# Reading the interface between a minibinder and ribosomal protein uL1

The surface this binder covers is a short helical stretch with its neighbouring loops and strands, where arginines and lysines lie among methionines, prolines, alanines and glycines. It belongs to large ribosomal subunit protein uL1 of Mycobacterium tuberculosis.

Target sequence: MSKTSKAYRAAAAKVDRTNLYTPLQAAKLAKETSSTKQDATVEVAIRLGVDPRKADQMVRGTVNLPHGTGKTARVAVFAVGEKADAAVAAGADVVGSDDLIERIQGGWLEFDAAIATPDQMAKVGRIARVLGPRGLMPNPKTGTVTADVAKAVADIKGGKINFRVDKQANLHFVIGKASFDEKLLAENYGAAIDEVLRLKPSSSKGRYLKKITVSTTTGPGIPVDPSITRNFAGE

Starting minibinder, 63 residues: MREEEYFDLYIFATVAVKSERLRKRVIREIKRMQKKSVEEGVEYDFAEVMEKLSERIEKAEKQ

Structure prediction before any mutation:
């Protein structure tokens, strides 16, 4: 109780909330302000200047982080026959059809990503209330509904992250672990931000990247200068 | 439902339905729902619609 509160206050004191840090500075501070014994996840939150209710202003995408996330994603695959065998060979953590659907309906959700072959989608659609809110619903737009399950598994295991703007116009995604060298975190950050910028809706008005915060799971939020995406070469 | 969720339903119908006749019918139904939402203010829930369509598709394709 008091140990966590005291540690957080000490970490928060290291951050000047009136300053906009570069990605490299923010990554370094995130590592320094992580107080947990376990290797904390480094996350990014972005407030976008979009109206997420409008389809032409929905920001949704994926990016392969050049240095991975530091966590091996647990991948569930909905497939049968040859495709199921390919998924197992590619390293899927669980593969199934009706049995997997029943297991998930029973409350089992110990996976980070889900892939489905097109022939399984009618079955997967039955559990949309379970998968949808958690962002686990397979979708062709993200490459998670595909006949090429081996490639989809490999992409996710290789550090592919996905993001989708929420109802409050915020994006959230992971860029690595506190144990990563800060240059690696900054490079992952840059790759993600480049993709977010590429996806800017043409119909959006005003400033697109309104606010960016980097933090670890237990650490304070660190404000990041939105105008600097890859300031690690100039150090 | 948001406009993007209607597009997700169109994509779902395209990939999930085996029969061309059933696929066209499902897509027309989704278009009708979207039109009613815009014109009459009817509010649909994405997960509920997805589950009901999935049940219909599975039932129809067993026949």
């Amino acid at each position: 109780m008091s140990k966590t509160s005291k540690a957080y206050r000490a970490a928060a004191a290291k951050v000047d909330r009136t300053n906009l840090y570069t990605p490299l500075q923010a990554a370094k501070l995130a590592k320094e302000t992580s107080s947990t014994k376990q290797d904390a996840t480094v996350e990014v939150a972005i407030r976008l200047g979009v109206d997420p209710r409008k389809a032409d202003q929905m920001v949704r995408g994926t990016v392969n982080l050049p240095h991975g996330t530091g966590k091996t994603a647990r991948v569930a695959v909905f497939a049968v026959g040859e495709k199921a065998d390919a998924a197992v060979a590619a390293g899927a953590d669980v593969v199934g059809s009706d049995d997997l659907i029943e297991r998930i309906q029973g409350g089992w959700l110990e996976f980070d990503a889900a892939i489905a072959t097109p022939d399984q989608m009618a079955k997967v659609g039955r559990i949309a209330r379970v998968l949808g809110p958690r962002g686990l619903m397979p979708n062709p737009k993200t490459g998670t509904v595909t006949a090429d399950v081996a490639k989809a598994v490999a992409d996710i295991k290789g550090g592919k992250i996905n993001f989708r703007v929420d109802k409050q116009a915020n994006l959230h995604f992971v860029i690595g672990k506190a144990s990563f060298d800060e240059k690696l975190l900054a490079e992952n950050y840059g790759a993600a931000i480049d993709e977010v910028l590429r996806l800017k809706p043409s119909s959006s008005k005003g400033r697109y990247l309104k606010k960016i915060t980097v933090s670890t799971t237990t650490g304070p939020g660190i404000p990041v200068d939105p105008s600097i995406t890859r300031n690690f070469a100039g150090e | 439902m948001r406009e993007e969720e209607y597009f997700d339903l169109y994509i779902f119908a395209t990939v999930a339905v085996k029969s061309e006749r059933l696929r066209k019918r499902v897509i027309r139904e989704i278009k009708r729902m979207q039109k009613k939402s815009v014109e009459e203010g009817v509010e649909y829930d994405f997960a509920e619609v997805m589950e009901k369509l999935s049940e219909r598709i599975e039932k129809a394709e067993k026949q």

The binder meets the target mainly through its first and third helices. Every complex here is a computed model, and every outcome a prediction rather than a measurement. Each candidate is made from, and compared with, the best design so far, called the parent.

## 1. A16M, A47Y and S54Y

Q: Can a candidate carrying A16M, A47Y and S54Y out-bind the parent?

A: No, it is predicted to fall short. In the parent, binder Ala16 rests on target Met121 and Ala122, binder Ala47 on target Ala128 and Arg129, and binder Ser54 on target Gly125 and Arg126. With all three enlarged, the binder has no reliable placement. Crowding is plausible, but no single mutation can be blamed.

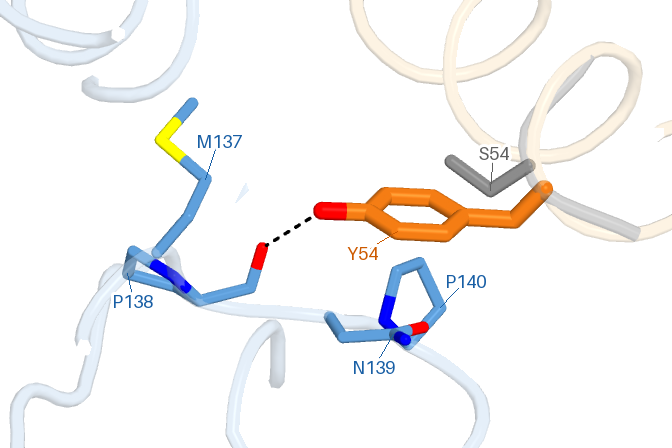
S54Y near target Met137, Pro138, Asn139 and Pro140, with the parent overlaid on the new pose, the old side chain gray, the new orange and target residues blue. The close-ups each come from a single predicted structure, whose polar contacts are dashed; some don't hold up in repeat predictions, and the text doesn't count them.

## 2. F12L

Q: How would F12L change the binder's engagement with the target?

A: It weakens predicted engagement. Binder Phe12, on the first helix, lies against target Met121 and Ala122, whereas leucine leaves the pose uncertain. The broad aromatic ring probably covers this nonpolar patch better than a smaller, branched side chain.

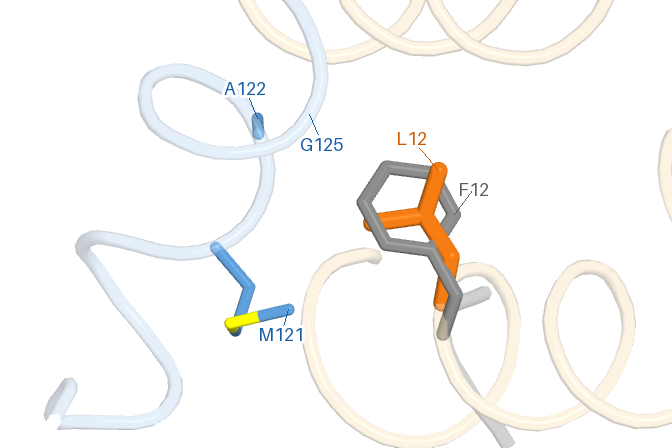
F12L beside target Met121, Ala122 and Gly125.

## 3. A47Y

Q: Should we expect A47Y alone to boost binding?

A: Yes, a boost is predicted. Tyrosine at this third-helix position keeps alanine's contacts with target Ala128 and Arg129, reaches Gly132 and Pro133, and hydrogen-bonds to the Gly132 backbone. Glycine and proline offer a ring an accessible surface, which may explain the gain. Binder Phe12 also trades target Ala122 for Gly125. This candidate becomes the parent.

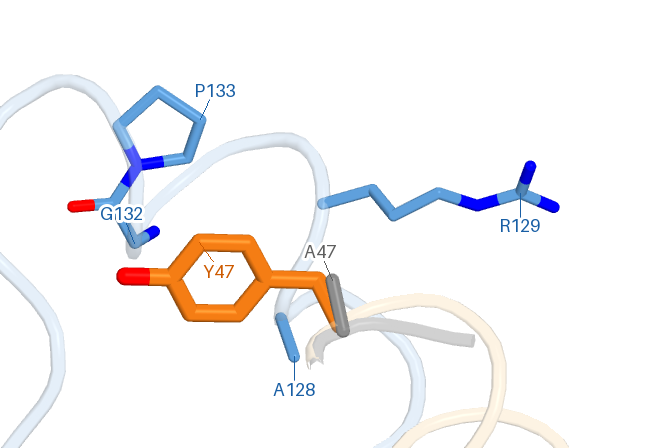
A47Y with target Ala128, Arg129, Gly132 and Pro133.

## 4. E48I and E58Y

Q: Is the interaction likely to be reinforced by E48I with E58Y?

A: No, it is predicted to stay about the same. Binder residue 48 touches target Arg129 either way. Binder Tyr58 still lies against target Lys123 and Arg126, but lacks glutamate's Arg126 salt bridge and Ala122 contact. Packing along those long side chains may offset the lost charge pairing. Neither mutation is kept.

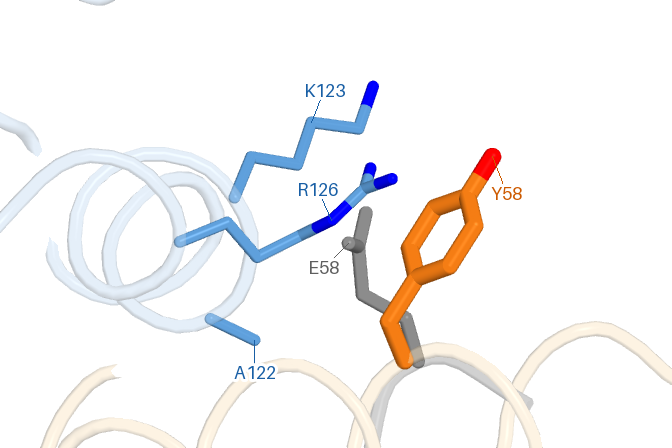
E58Y near target Ala122, Lys123 and Arg126.

## 5. E4D and V15I

Q: Is binding enhanced by E4D together with V15I?

A: Yes, predicted binding is enhanced. On the binder's first helix, Asp4 retains glutamate's contact with target Met58 and salt bridge to Arg164. Binder Ile15 keeps target Pro118 and Met121 and adds Pro140 and Val145. Its extra carbon plausibly fills this hydrophobic patch better, though neither mutation is tested alone. Both are carried forward.

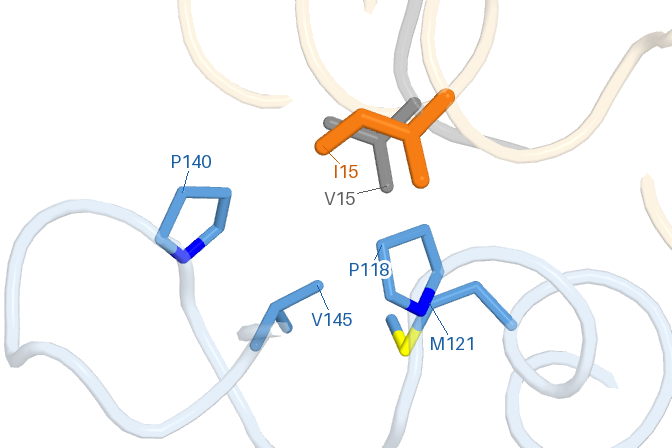
V15I among target Pro118, Met121, Pro140 and Val145.

## 6. R2K, F12L and E55D

Q: Would you expect R2K, F12L and E55D to destabilise the complex?

A: Yes, a large destabilisation is predicted. Binder Lys2 keeps a positive charge near target Arg164, and binder Asp55 picks up target Arg126. Binder Leu12, however, only grazes target Met121, while binder Ile15 loses target Pro118, Met121 and Pro140. Given its earlier result alone, F12L is a likely contributor.

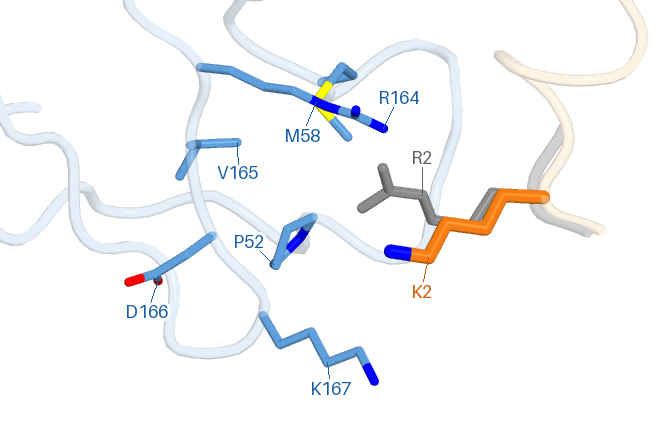
R2K with target Pro52, Met58, Arg164 and Asp166.

## 7. Y47Q, M50I and S54Y

Q: Can the combination of Y47Q, M50I and S54Y out-bind the parent?

A: No, it falls far short in the prediction. The mutations replace the binder's ring against target Gly132 and Pro133, its methionine against Ala128 and Met137, and its small serine against Gly125. No dependable pose emerges, so the contacts cannot tell us which change matters most.

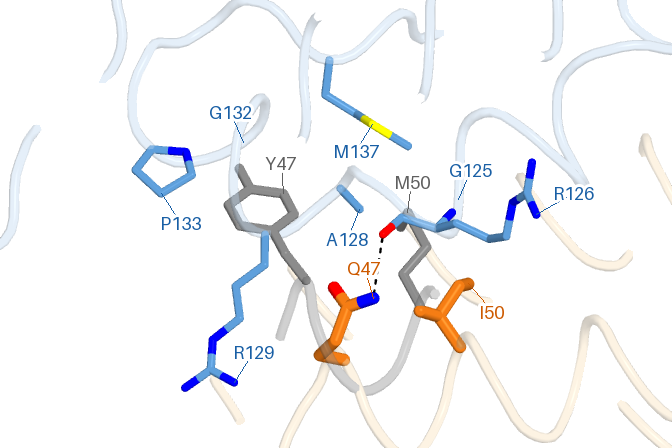
Y47Q and M50I near target Gly125, Ala128, Gly132, Pro133 and Met137.

## 8. Y47H

Q: What would Y47H do to engagement with the target?

A: It weakens the modelled engagement. Binder His47 still meets target Ala128, Arg129 and Gly132 but misses Pro133, and binder Glu51 loses its hydrogen bond to the target Arg129 backbone. Binder Glu48 gains a salt bridge to that arginine, apparently too little compensation. Tyrosine's longer reach seems to matter.

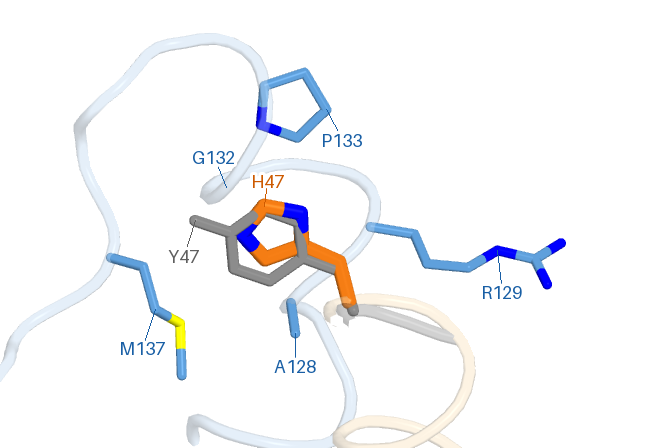
Y47H beside target Ala128, Arg129, Gly132, Pro133 and Met137.

## 9. Y47Q, M50Y and S54H

Q: Should we expect a boost from Y47Q, M50Y and S54H?

A: No, expect a steep decline. The binder gives up Tyr47 and takes on rings where its Met50 and Ser54 sit close against the target helix. Lost packing and crowding could both contribute, but the placement is too uncertain to interpret.

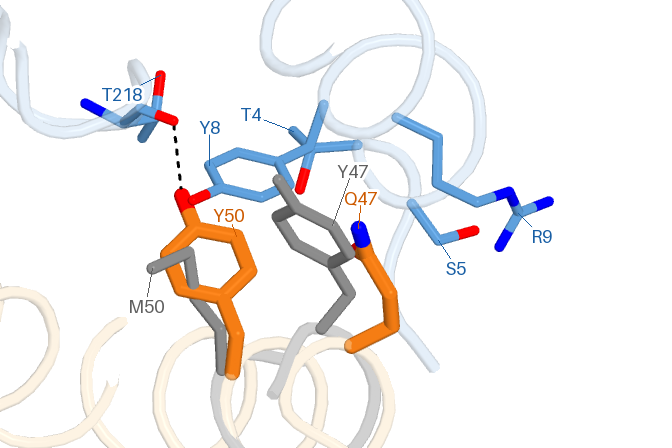
Y47Q and M50Y near target Thr4, Ser5, Tyr8, Arg9 and Thr218, with the parent overlaid on the new pose.

## 10. D4E, F12L and A16E

Q: Are D4E, F12L and A16E likely to reinforce the interaction?

A: No, they are predicted to undermine it severely, leaving no trustworthy pose. D4E restores a glutamate that previously paired with target Arg164. The likelier culprits are F12L, already unfavorable alone, and A16E, which puts a charge where binder alanine meets the target's nonpolar Met121 and Ala122.

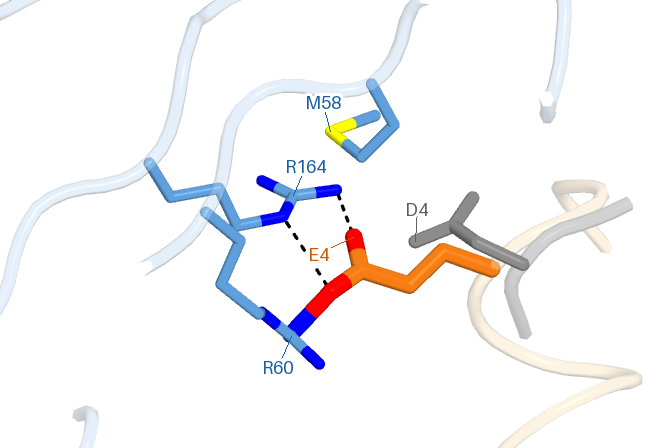
D4E with target Met58, Arg60 and Arg164.

## 11. E58R

Q: Does E58R enhance binding?

A: No, computed binding is diminished. Binder Glu58 touches target Ala122 and Lys123 and forms a salt bridge with Arg126. Arginine keeps only the Arg126 contact, now positive against positive. Since neutral tyrosine is tolerated here alongside E48I, repulsion may matter more than the missing bridge.

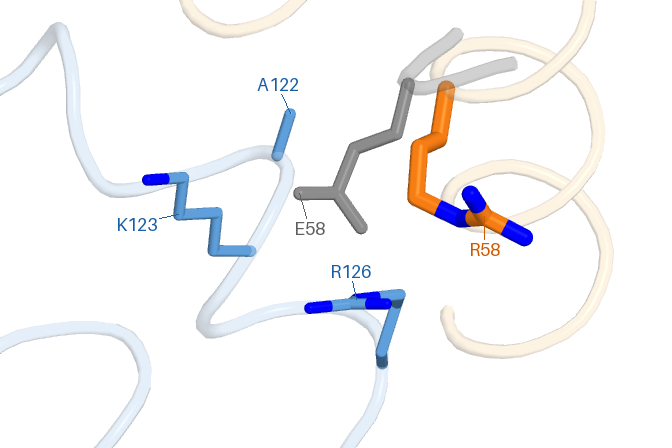
E58R beside target Ala122, Lys123 and Arg126.

## 12. Y47D

Q: Would you expect Y47D to make the complex less stable?

A: Yes, the modelled complex is far less stable, and the binder's position becomes doubtful. An acid near target Arg129 might look attractive, but aspartate is short and costly to remove from water. It probably cannot replace the tyrosine ring over target Gly132 and Pro133.

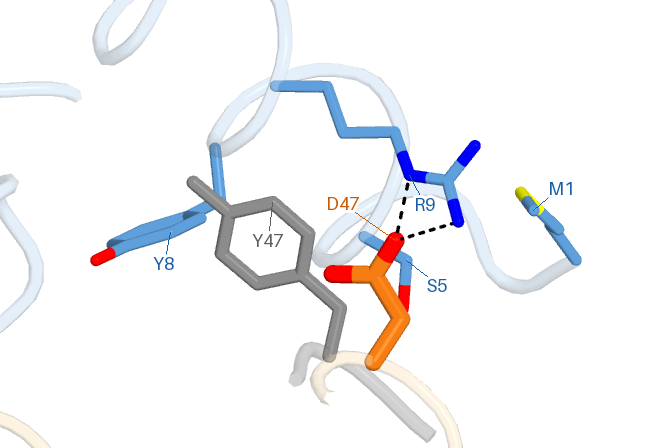
Y47D near target Met1, Ser5, Tyr8 and Arg9, with the parent overlaid on the new pose.

## 13. E51Q, S54N and E58Q

Q: Can a candidate with E51Q, S54N and E58Q bind better than the parent?

A: No, it is predicted to fall far behind. The glutamines keep some packing but forfeit the salt bridges from binder Glu51 to target Arg129 and binder Glu58 to target Arg126. Binder Asn54 preserves serine's hydrogen bond to the target Ala122 backbone while adding bulk. Removing negative charge opposite these arginines plausibly contributes.

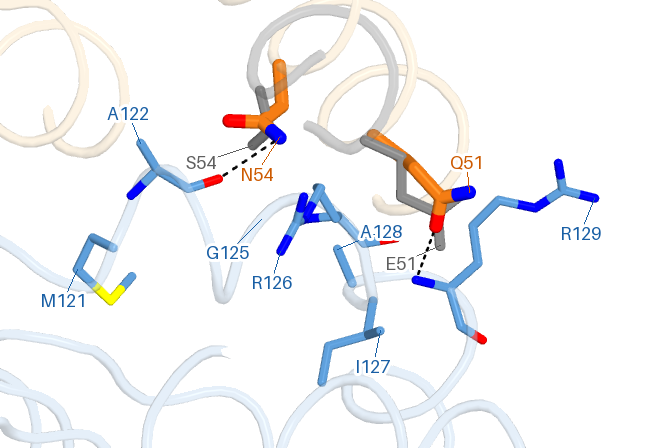
E51Q and S54N with target Ala122, Gly125, Arg126 and Arg129.

## 14. E5Y

Q: How would E5Y alter engagement with the target?

A: It weakens engagement in the model. Binder residue 5 only brushes target Arg164, as either glutamate or tyrosine. Contacts slip elsewhere, including binder Ala16 with target Met121, but the local contacts do not explain the result.

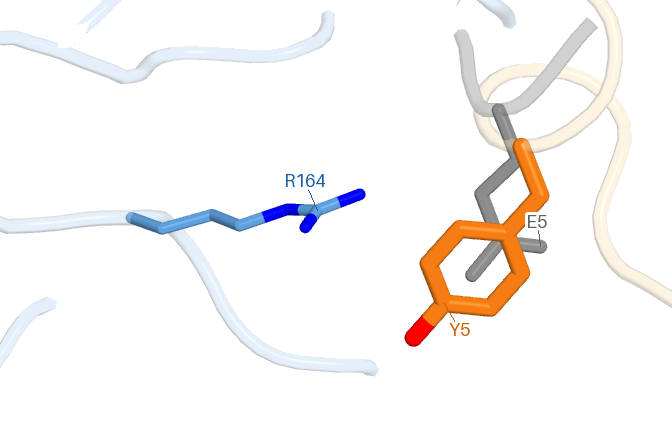
E5Y near target Arg164.

## 15. I57W

Q: Should we expect I57W to boost binding?

A: No, expect a decline. Binder Ile57 skims target Ala122, and tryptophan finds no lasting target contact. Binder Glu51 and Ser54 lose their hydrogen bonds to the target backbone, suggesting that the bulky ring disturbs how the third helix sits.

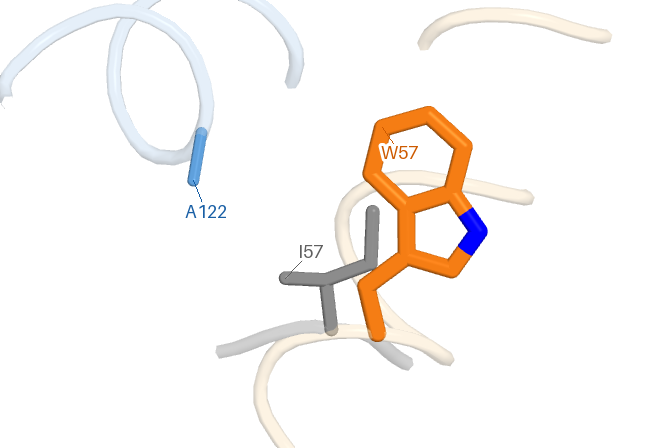
I57W beside target Ala122.

## 16. I15N

Q: Is I15N likely to reinforce the interaction?

A: No, the prediction is that it undermines it. Binder Asn15 keeps target Pro118 and Val145 but loses Met121 and Pro140. A polar amide seems a poorer match for this hydrophobic patch than isoleucine.

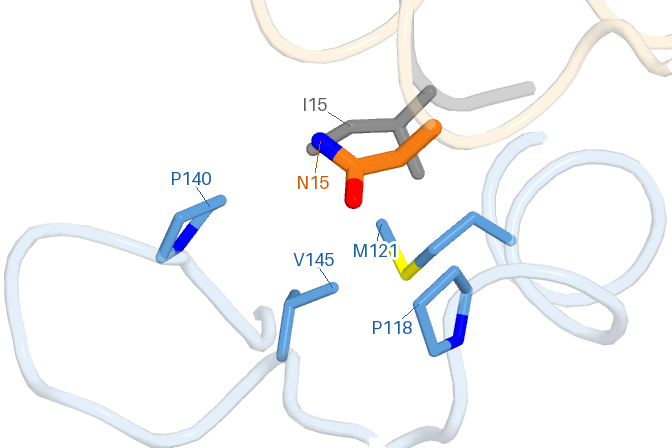
I15N among target Pro118, Met121, Pro140 and Val145.

## 17. Y47T and E51W

Q: Is binding enhanced by Y47T with E51W?

A: No, predicted binding is greatly diminished. Binder Thr47 lacks tyrosine's contacts with target Arg129 and Pro133. Binder Trp51 still leans on target Arg126 and Arg129, but without glutamate's salt bridge or backbone hydrogen bond to Arg129. Either loss could contribute.

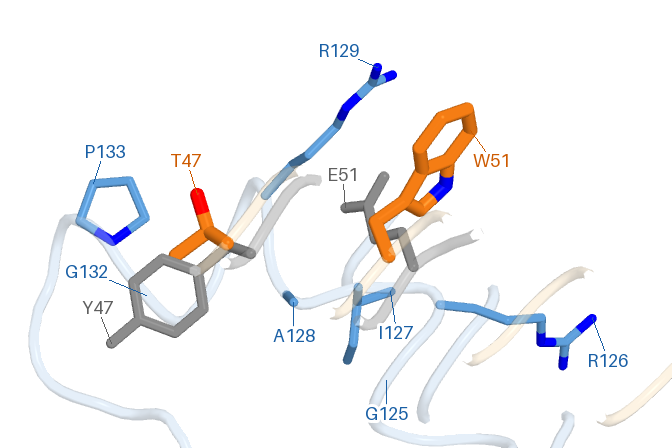
E51W and Y47T with target Arg126, Ala128, Arg129, Gly132 and Pro133.

## 18. F7E, V17A and S54A

Q: Would you expect F7E, V17A and S54A to destabilise the complex?

A: No, a large stabilisation is predicted. Binder Phe7 hardly reaches target Ala55 and Lys141, whereas glutamate forms a salt bridge with Lys141. Binder Ala54 gives up serine's hydrogen bond but stays against target Gly125 and Arg126, while binder Glu51 gains contact with target Ile127 and a hydrogen bond to the Ala128 backbone. Binder residue 17, in a loop, makes no consistent target contact in either form. The new charge pair and a better seated third helix may both help, though their effects are not separated. All three mutations are kept.

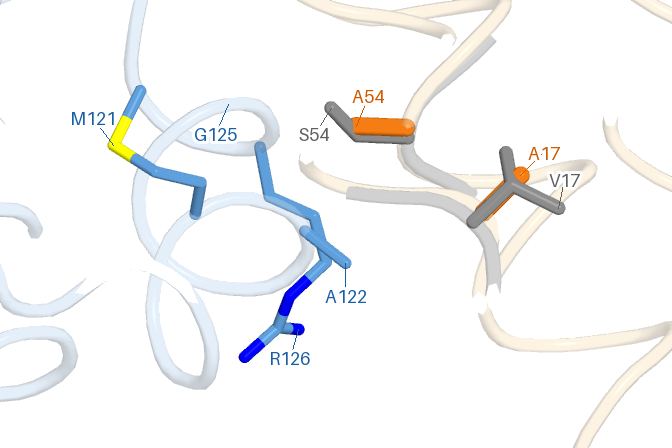
S54A and V17A with target Met121, Ala122, Gly125 and Arg126.

## What this target wants from a binder

Candidate 18 is the best overall, with far better predicted binding than the starting design. It carries E4D, F7E, V15I, V17A, A47Y and S54A.

Final sequence: MREDEYEDLYIFATIAAKSERLRKRVIREIKRMQKKSVEEGVEYDFYEVMEKLAERIEKAEKQ

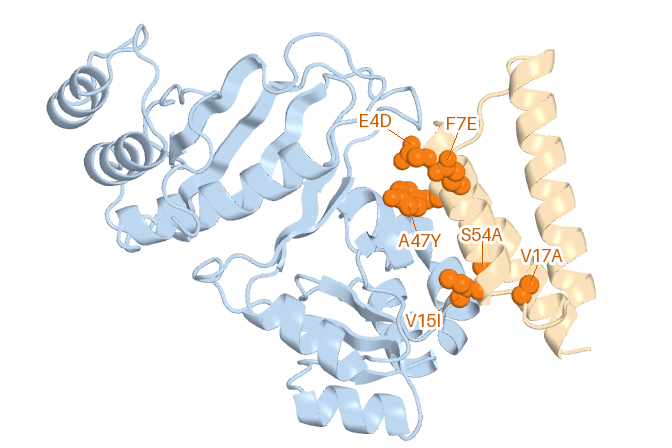
The whole final complex, with the target pale blue, the binder pale orange and side chains that differ from the start as orange spheres.

The predictions favor nonpolar packing bordered by acids. On the binder's first helix, aromatic Phe12, aliphatic Ile15 and small Ala16 gather around target Met121. On its third helix, tyrosine is the preferred residue tried at 47, reaching target Gly132 and Pro133. Nearby, binder Met50 meets target Met137, and a small residue at binder position 54 faces target Gly125.

Around this core, the favored design pairs binder Asp4 with target Arg164, binder Glu7 with target Lys141, binder Glu51 with target Arg129 and binder Glu58 with target Arg126. Binder Asp8, never varied, bridges to target Arg60 and Lys141.

The predictions argue against leucine at binder position 12, a polar residue at 15, smaller replacements for Tyr47, tyrosine at 5, tryptophan at 57 and positive charge at 58. They also disfavor enlarging positions 16 or 54 and replacing Met50 or Glu51, although that evidence comes only from combined mutations.